Reshaping a nanobody against a TorD/DmsD family chaperone

The target was a TorD/DmsD family molecular chaperone from Adlercreutzia equolifaciens. Every structure and outcome here reflects a prediction of the interface, with nothing measured in a lab.

Target sequence: MEDSKKTASCPSDVEAQVAELEQAHVMMSLVGFALSAEPEEQLVKSLVGEDLWHELPYGGARRECVWGADRLNRWQLKARINSPADETTCLREEWFRSLAGPTVPLAPPWESVYREAGNRLFTDSTREVRAAFRAHGLEFEKKNREPDDHIGLMLSFLAVLAGREAEAVEAGDEETARSLQKDQADFIDNHVLTFVDEWAAAMAEKSDSDFYAGMALLACGLVKERRAQLEEELSDSEDAGATSGADGECCKEAVSCAC

Starting nanobody, numbered sequentially: EVQLVESGGGLVQAGGSLRLSCAASGRTDRIVIMGWFRQAPGKERTFVARIFILFGETYYADSVKGRFTISRDNAKNTVYLQMNSLKPEDTAIYYCAARPLSQLKGAESYWGQGTQVTVSS

Predicted structure:
Amino acid sequence: MEDSKKTASCPSDVEAQVAELEQAHVMMSLVGFALSAEPEEQLVKSLVGEDLWHELPYGGARRECVWGADRLNRWQLKARINSPADETTCLREEWFRSLAGPTVPLAPPWESVYREAGNRLFTDSTREVRAAFRAHGLEFEKKNREPDDHIGLMLSFLAVLAGREAEAVEAGDEETARSLQKDQADFIDNHVLTFVDEWAAAMAEKSDSDFYAGMALLACGLVKERRAQLEEELSDSEDAGATSGADGECCKEAVSCAC
Amino acid sequence: EVQLVESGGGLVQAGGSLRLSCAASGRTDRIVIMGWFRQAPGKERTFVARIFILFGETYYADSVKGRFTISRDNAKNTVYLQMNSLKPEDTAIYYCAARPLSQLKGAESYWGQGTQVTVSS
Repeated sequence: MEDSKKTASCPSDVEAQVAELEQAHVMMSLVGFALSAEPEEQLVKSLVGEDLWHELPYGGARRECVWGADRLNRWQLKARINSPADETTCLREEWFRSLAGPTVPLAPPWESVYREAGNRLFTDSTREVRAAFRAHGLEFEKKNREPDDHIGLMLSFLAVLAGREAEAVEAGDEETARSLQKDQADFIDNHVLTFVDEWAAAMAEKSDSDFYAGMALLACGLVKERRAQLEEELSDSEDAGATSGADGECCKEAVSCAC
Repeated sequence: EVQLVESGGGLVQAGGSLRLSCAASGRTDRIVIMGWFRQAPGKERTFVARIFILFGETYYADSVKGRFTISRDNAKNTVYLQMNSLKPEDTAIYYCAARPLSQLKGAESYWGQGTQVTVSS
């Protein structure tokens, strides 16, 4: 049996970047769906059965992600006692109270609620968000005529763009990748960071749901991690991508420390 | 743990079509990404197509856009690659890959054994 050490090269910078974009895509998609859609039994079964919350594939060092994961671990422990059908019923009630109810939700998930309540005059944030979606050929299906500026839809949008960025990176299409990176960063700066802290705090303080409070904290942390990743990506583009390492980890450490 | 079996490869004339299948078996817990890669003789394995299983979003290498379509049948834990307008440059061993949610952080994948596609001029 050959178990000898092999001199394996690290993933290329491209491979490492694509893997991180895939991680971001999956996490933002999952959280976006959990916030924007009425819970279904299949999702509950999947999330109860996975050991995801102990070691997040993306954003795990972010404090809001740590807080969110802690709440989701608590949810998971309790959920394992219930049947999936009973837990789904509980989550539906929590979702309606917290995010979607016919009365005012405990933590309204729309940017316009937070910006239009301010003392400043604003352009229509809902129109700006819709325009951003349409600029990328996206239109999200909704049951009601809700505004597009829903945090769950914003996460879904960012997830799609992260996937398209991965596609461009794999193709070596630096111009398209940079354009997507700028659009993602601008969208986060102009439409998500404007309210996500206040919304997540409201959810964590007002909701009795470990699941939805956890998802809100996680959403906040994931967006902040994605924004930091985009800052690094855009900075690396300016440096003409002179990363020389054969190891993604070594390349990161070569930027900040010896490897 | 997860085993992937590709099928549907073969010999086809330029301009023809083939449909590859990748069936997943064993512990198919929460596979979140499946995809196709290919390796031409003497070349590195390269990305062809990717599908994110939860919501069905698909992505393609530039060289195959408009000609290849990746799709899924969740009931059978199977992913397909419909390859149309085949060119000699598409000749390669095609590998299926899958990534479960629990291993997503490590960027590691389960791989199939590959299926040969040969496109004659």

The nanobody sat on a largely helical, acidic surface. Its I33 and F52 packed against target E22 and V26, while R50 and R99 formed salt bridges with target E22. In CDR2, F55 lay on target S29 and F33, and Y59 on target G163, R164 and E167. In CDR3, L104 and K105 made backbone hydrogen bonds to target Q23. Below, residues belong to the binder unless marked as the target's.

1. The F55Q+L101R variant was predicted to bind much worse than the start. F55 had covered target S29 and F33, and L101 in CDR3 had touched target L52. No reliable pose emerged, but making both greasy side chains polar may have cost hydrophobic packing.

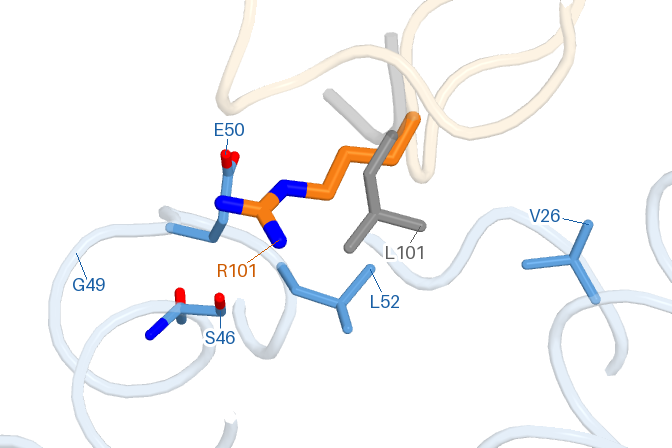
L101R overlaid on the earlier pose near target E50 and L52, with the old side chain gray, the new one orange and target residues blue. Only one of the repeated predictions is pictured each time, with dashes for its possible hydrogen bonds; a bond that most other predictions lack is treated as absent in the text.

2. The R50Y+K105Y variant's predicted engagement with the target faded sharply, and its placement was uncertain. R50 in CDR2 had formed salt bridges with target E22 and E170, and K105 with target E55. Neutral tyrosines cannot replace those charge pairs, a plausible problem on so acidic a face.

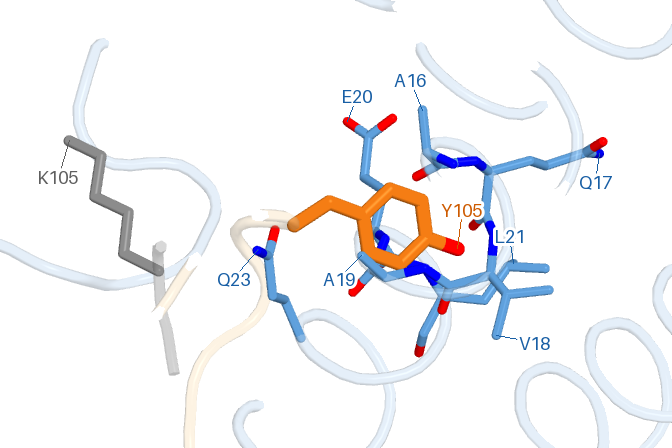
K105Y overlaid on the earlier pose near target A19, E20 and Q23.

3. As a variant of the starting design, V32R+S102E was a far weaker predicted binder, with no dependable pose. V32 in CDR1 had only grazed target V26, and S102 in CDR3 had no steady contact. Those contacts explain little, though arginine may have been too bulky or glutamate repelled by the target's acids.

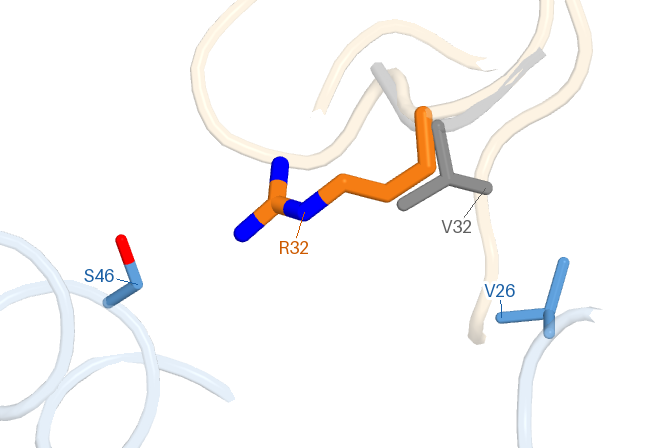
V32R overlaid on the earlier pose near target V26 and S46.

4. In the computations, I33R+F55L was predicted to weaken binding greatly, leaving the pose unresolved. I33 in CDR1 had packed on target E22 and V26, where a long, charged arginine might fit poorly. Leucine kept position 55 hydrophobic, and its own effect could not be separated.

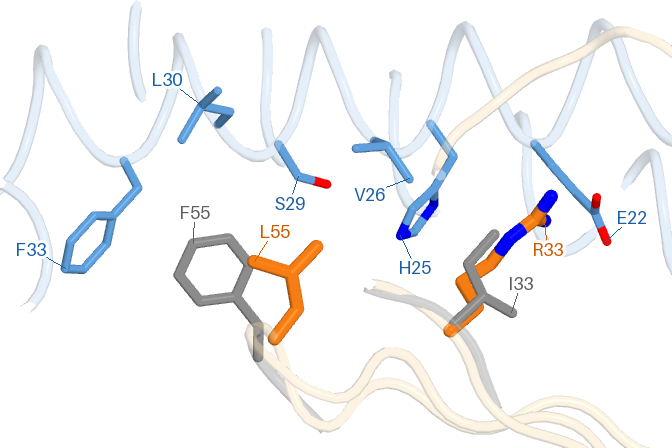
I33R+F55L overlaid on the earlier pose near target E22, V26, S29 and F33.

5. With F52S+E57M, the complex was expected to form far less readily, and no clear pose was found. In CDR2, the F52 ring had spanned target E22, H25 and V26, and E57 had hydrogen-bonded to target H25. Serine offers little packing surface and methionine is a poor hydrogen-bond partner, so either could have hurt.

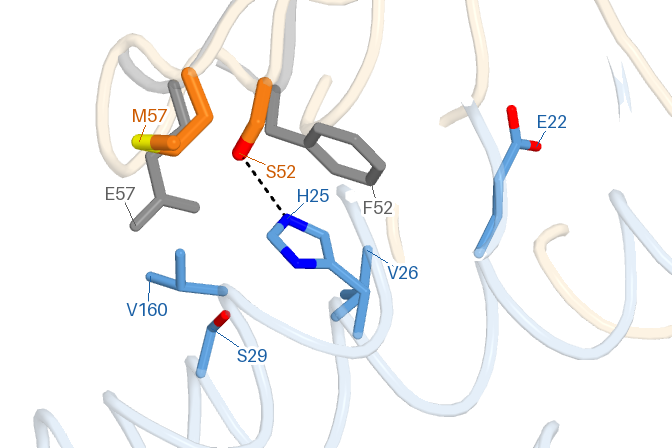
F52S+E57M beside target E22, H25 and V26.

6. The R99H+L101V+K105I variant was predicted to bind much worse and could not be placed with confidence. These CDR3 changes shortened the side chain against target L52 and removed the positive charges paired with target E22 and E55. The lost charges were the likelier cause.

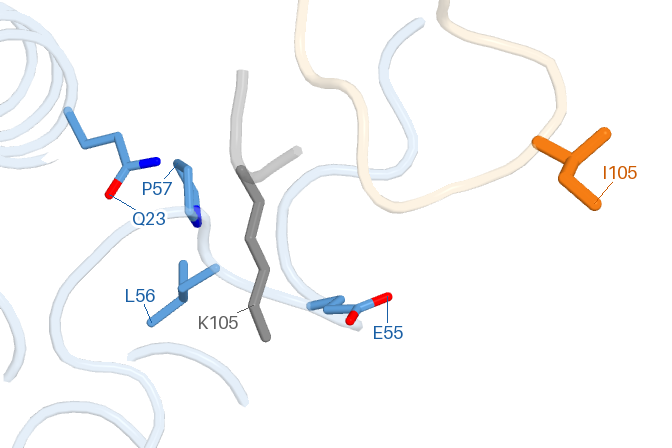
K105I overlaid on the earlier pose near target Q23, E55 and P57.

7. The Y59I+S102D variant's modelled engagement fell steeply, without a trustworthy pose. Isoleucine probably could not cover target G163, R164 and E167 as the flat tyrosine ring had. Position 102 had lacked steady contacts, but this second acid tried there might also have been repelled.

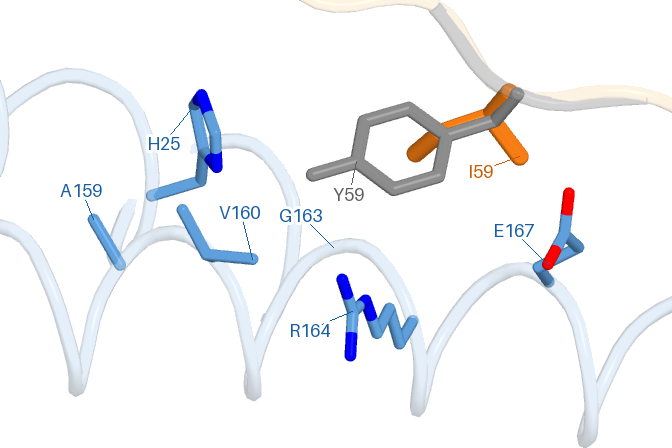
Y59I overlaid on the earlier pose near target G163, R164 and E167.

8. As a variant of the starting design, E57D+G106N was a much stronger predicted binder. The shorter D57 kept the hydrogen bond to target H25 and now packed against it too. Y59 also gained contact with target H25, and L101 with target E50, suggesting a snugger fit. N106 in CDR3, like the glycine, made no steady contact, though an indirect role remained possible. This became the best design so far.

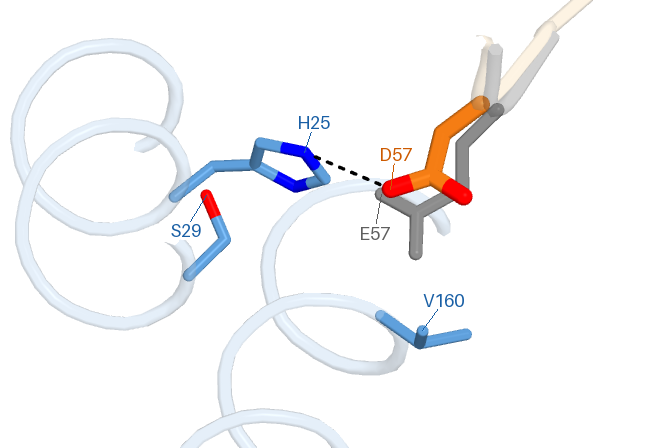
E57D beside target H25, S29 and V160.

9. F52N+R99K was predicted to weaken binding greatly relative to the best design so far. K99 preserved the salt bridge to target E22, but N52 traded broad ring packing for a hydrogen bond to target H25. D57 lost its own bond to that histidine, and I33 lost contact with target E22. The missing ring seemed the likelier culprit.

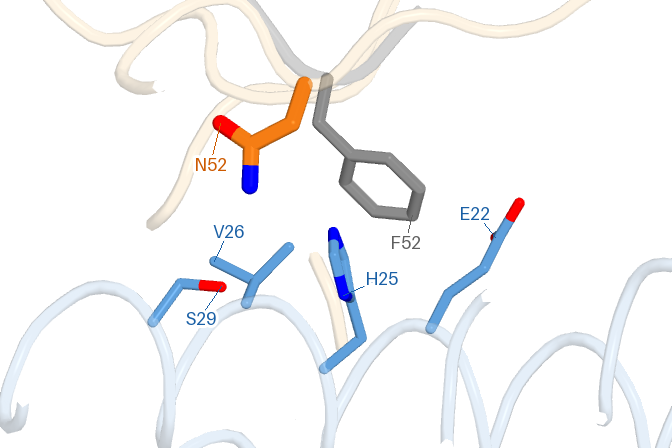
F52N beside target E22, H25 and V26.

10. With R30S+F52Y+F55G, the complex was expected to form more readily. In CDR1, S30 hydrogen-bonded to target E50, replacing arginine's salt bridge there and giving up its contacts with target G49. Y52 kept the ring contacts with target E22, H25 and V26. G55 left target S29 and F33, but the pose shifted and neighbouring L54 settled on target L30 and F33, perhaps compensating. R50 stopped packing on target E22. All three changes were carried forward.

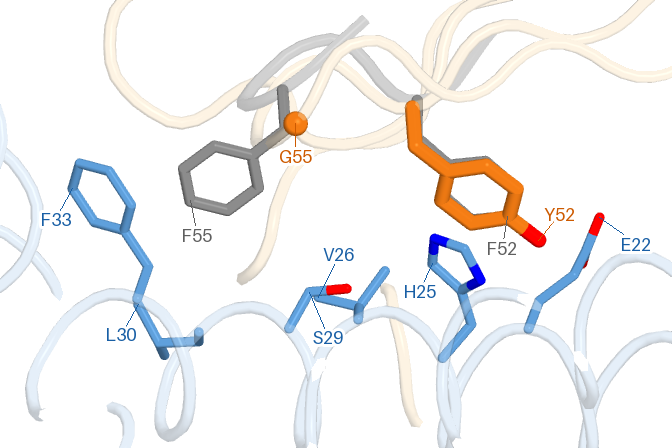
F52Y+F55G near target H25, V26, L30 and F33.

11. The Y52L+R99I+L101V variant was predicted to bind much worse than the best design so far, and its pose was uncertain. It removed the ring over target H25 and V26 and a charge paired with target E22, either of which could explain the loss. Valine's effect beside target E50 and L52 was again obscured.

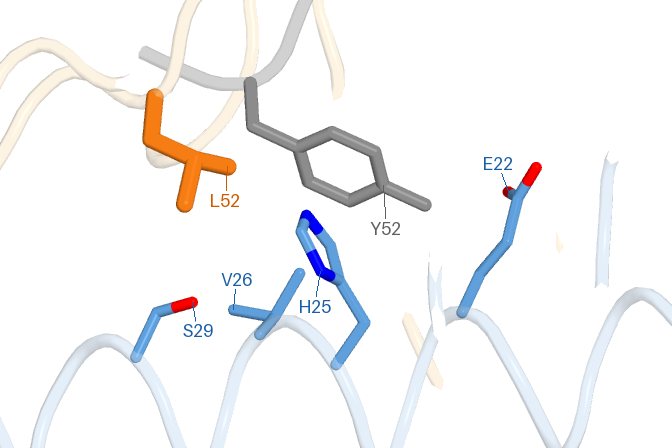
Y52L beside target E22, H25 and V26.

12. The V32W+Y59H variant's predicted engagement faded markedly, and the binder adopted a different pose. W32 reached target L30 as well as V26. H59 hydrogen-bonded to target Q42, abandoning tyrosine's broad packing and its bond to the backbone of target V160. Added bulk at 32 or the lost anchor at 59 may have displaced the binder.

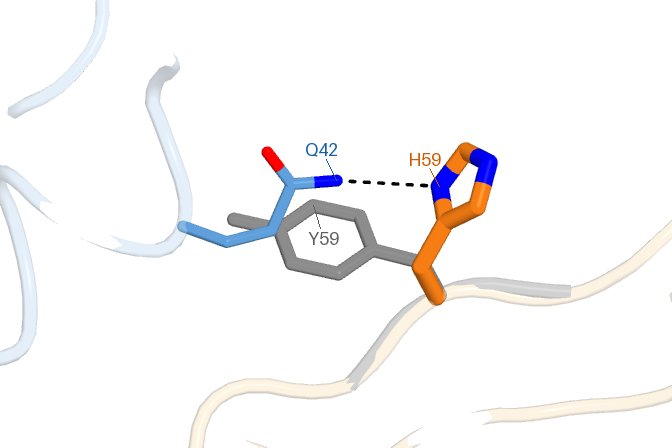
Y59H near target Q42, with the old binder overlaid on the new pose.

13. As a variant of the best design so far, E108Y+S109N was a far weaker predicted binder. Neither CDR3 position touched the target steadily before or after, so the contacts did not explain the result.

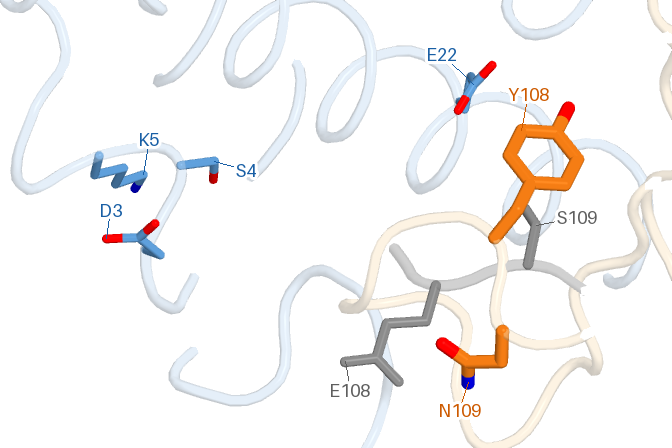
E108Y+S109N with target D3, S4, K5 and E22.

14. E108D+Y110F was predicted to leave binding about the same and was not kept. These CDR3 changes conserved an acid and an aromatic ring, and neither the old nor the new side chains had steady target contacts.

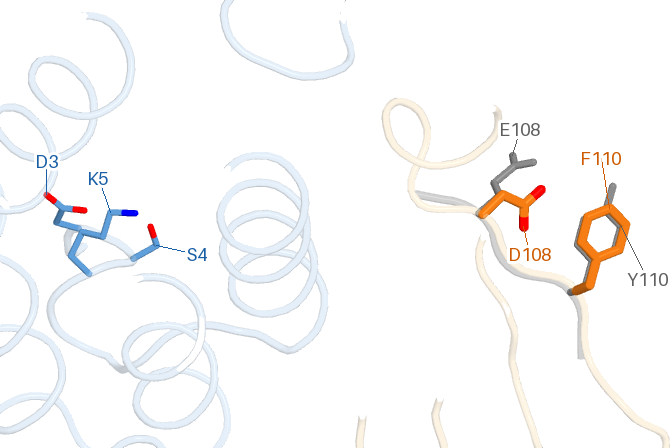
E108D+Y110F with target D3, S4 and K5.

15. With G55L+L101V, the complex was expected to form more readily. L55 packed on target S29 and S156, which glycine had left uncovered, while V101 kept leucine's contacts with target E50 and L52. The added packing may have outweighed D57 and Y59 no longer packing on target H25. Both new residues had appeared in poorly faring variants, showing how companion changes can mask a usable one. This became the best design so far.

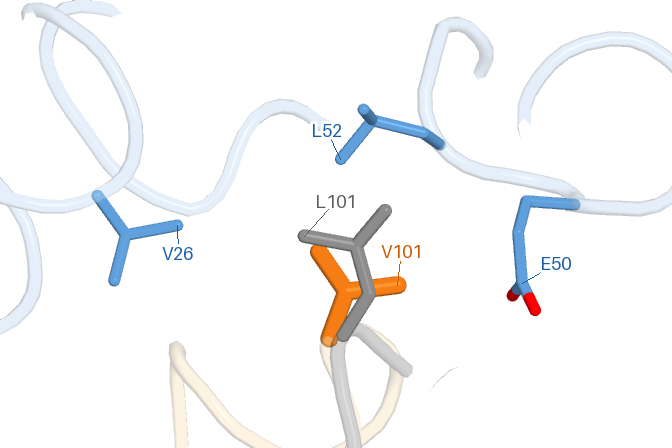
L101V beside target V26, E50 and L52.

16. The Y59K+E108A variant was predicted to bind much worse than the best design so far. K59 gained a salt bridge to target E170 but lost tyrosine's contacts with target V160, G163 and R164. As the pose shifted, F47 and R50 let go of target E170, and new CDR1 contacts with target K45, S46 and G49 apparently did not compensate. Position 108 still made no steady contact, though losing its acid might have mattered too.

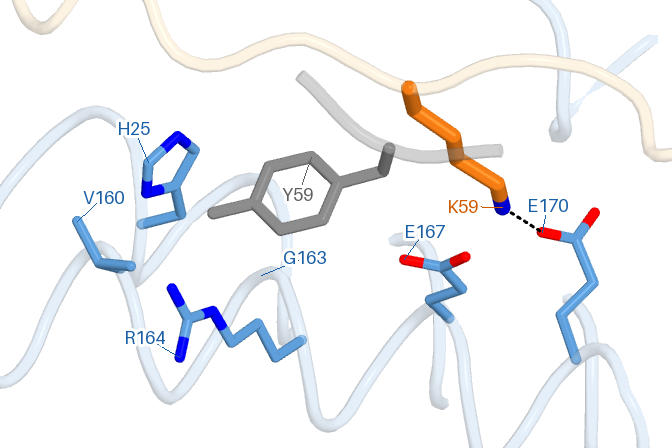
Y59K near target V160, G163, E167 and E170.

17. The K105T+E108D variant's modelled engagement dropped sharply, with no reliable pose. K105 had packed on target E55 and P57 and formed a salt bridge with the former, a role that short, neutral threonine could hardly fill. Since E108D had been tolerated in trial 14, losing the lysine was the more probable cause.

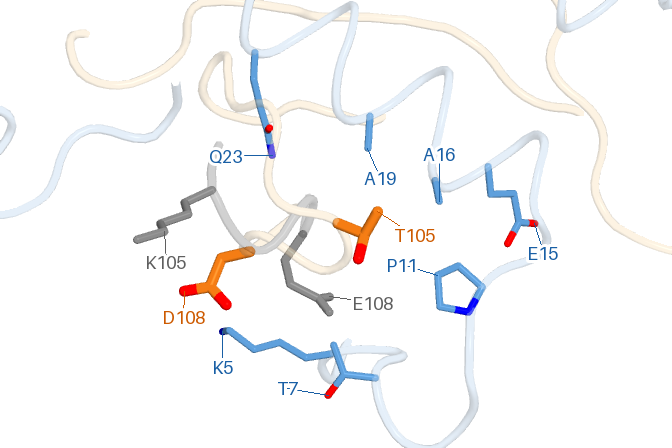
K105T+E108D overlaid on the earlier pose near target K5, A19 and Q23.

The best design overall came from trial 15, carrying R30S+F52Y+F55L+E57D+L101V+G106N. It was predicted to bind far better than the start, with a confidently modelled interface.

Final sequence: EVQLVESGGGLVQAGGSLRLSCAASGRTDSIVIMGWFRQAPGKERTFVARIYILLGDTYYADSVKGRFTISRDNAKNTVYLQMNSLKPEDTAIYYCAARPVSQLKNAESYWGQGTQVTVSS

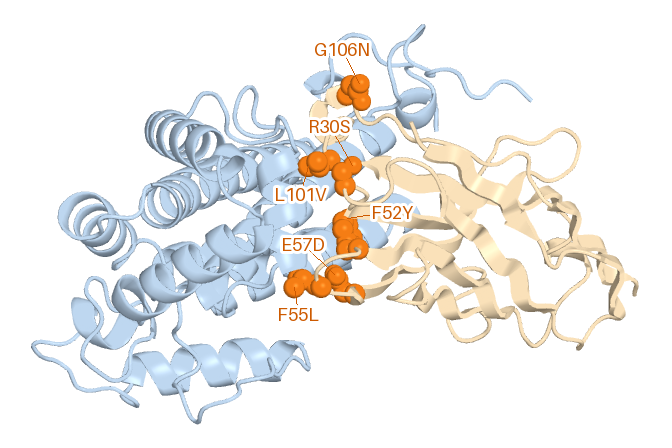
The final complex, with the target pale blue, the binder pale orange and side chains that differ from the start as orange spheres.

For this target, the predictions favor positive charges facing its acids: R50 at target E22 and E170, R99 at target E22, K105 at target E55 and framework K65 at target E167. They favor an aromatic ring at 52 over target E22, H25 and V26, tyrosine at 59 along target V160 to E167, and a short acid at 57 bonding to target H25. Modest hydrophobic side chains suit 32, 33 and 104 around target V26, 54 and 55 near target L30, F33 and S29, and 101 at target L52.

The predictions argue against removing the charges at 50, 99 or 105, losing the ring at 52, replacing Y59, crowding 32 or 33, or adding an acid at 102. Because every trial combined changes, these preferences remain inferences about individual positions.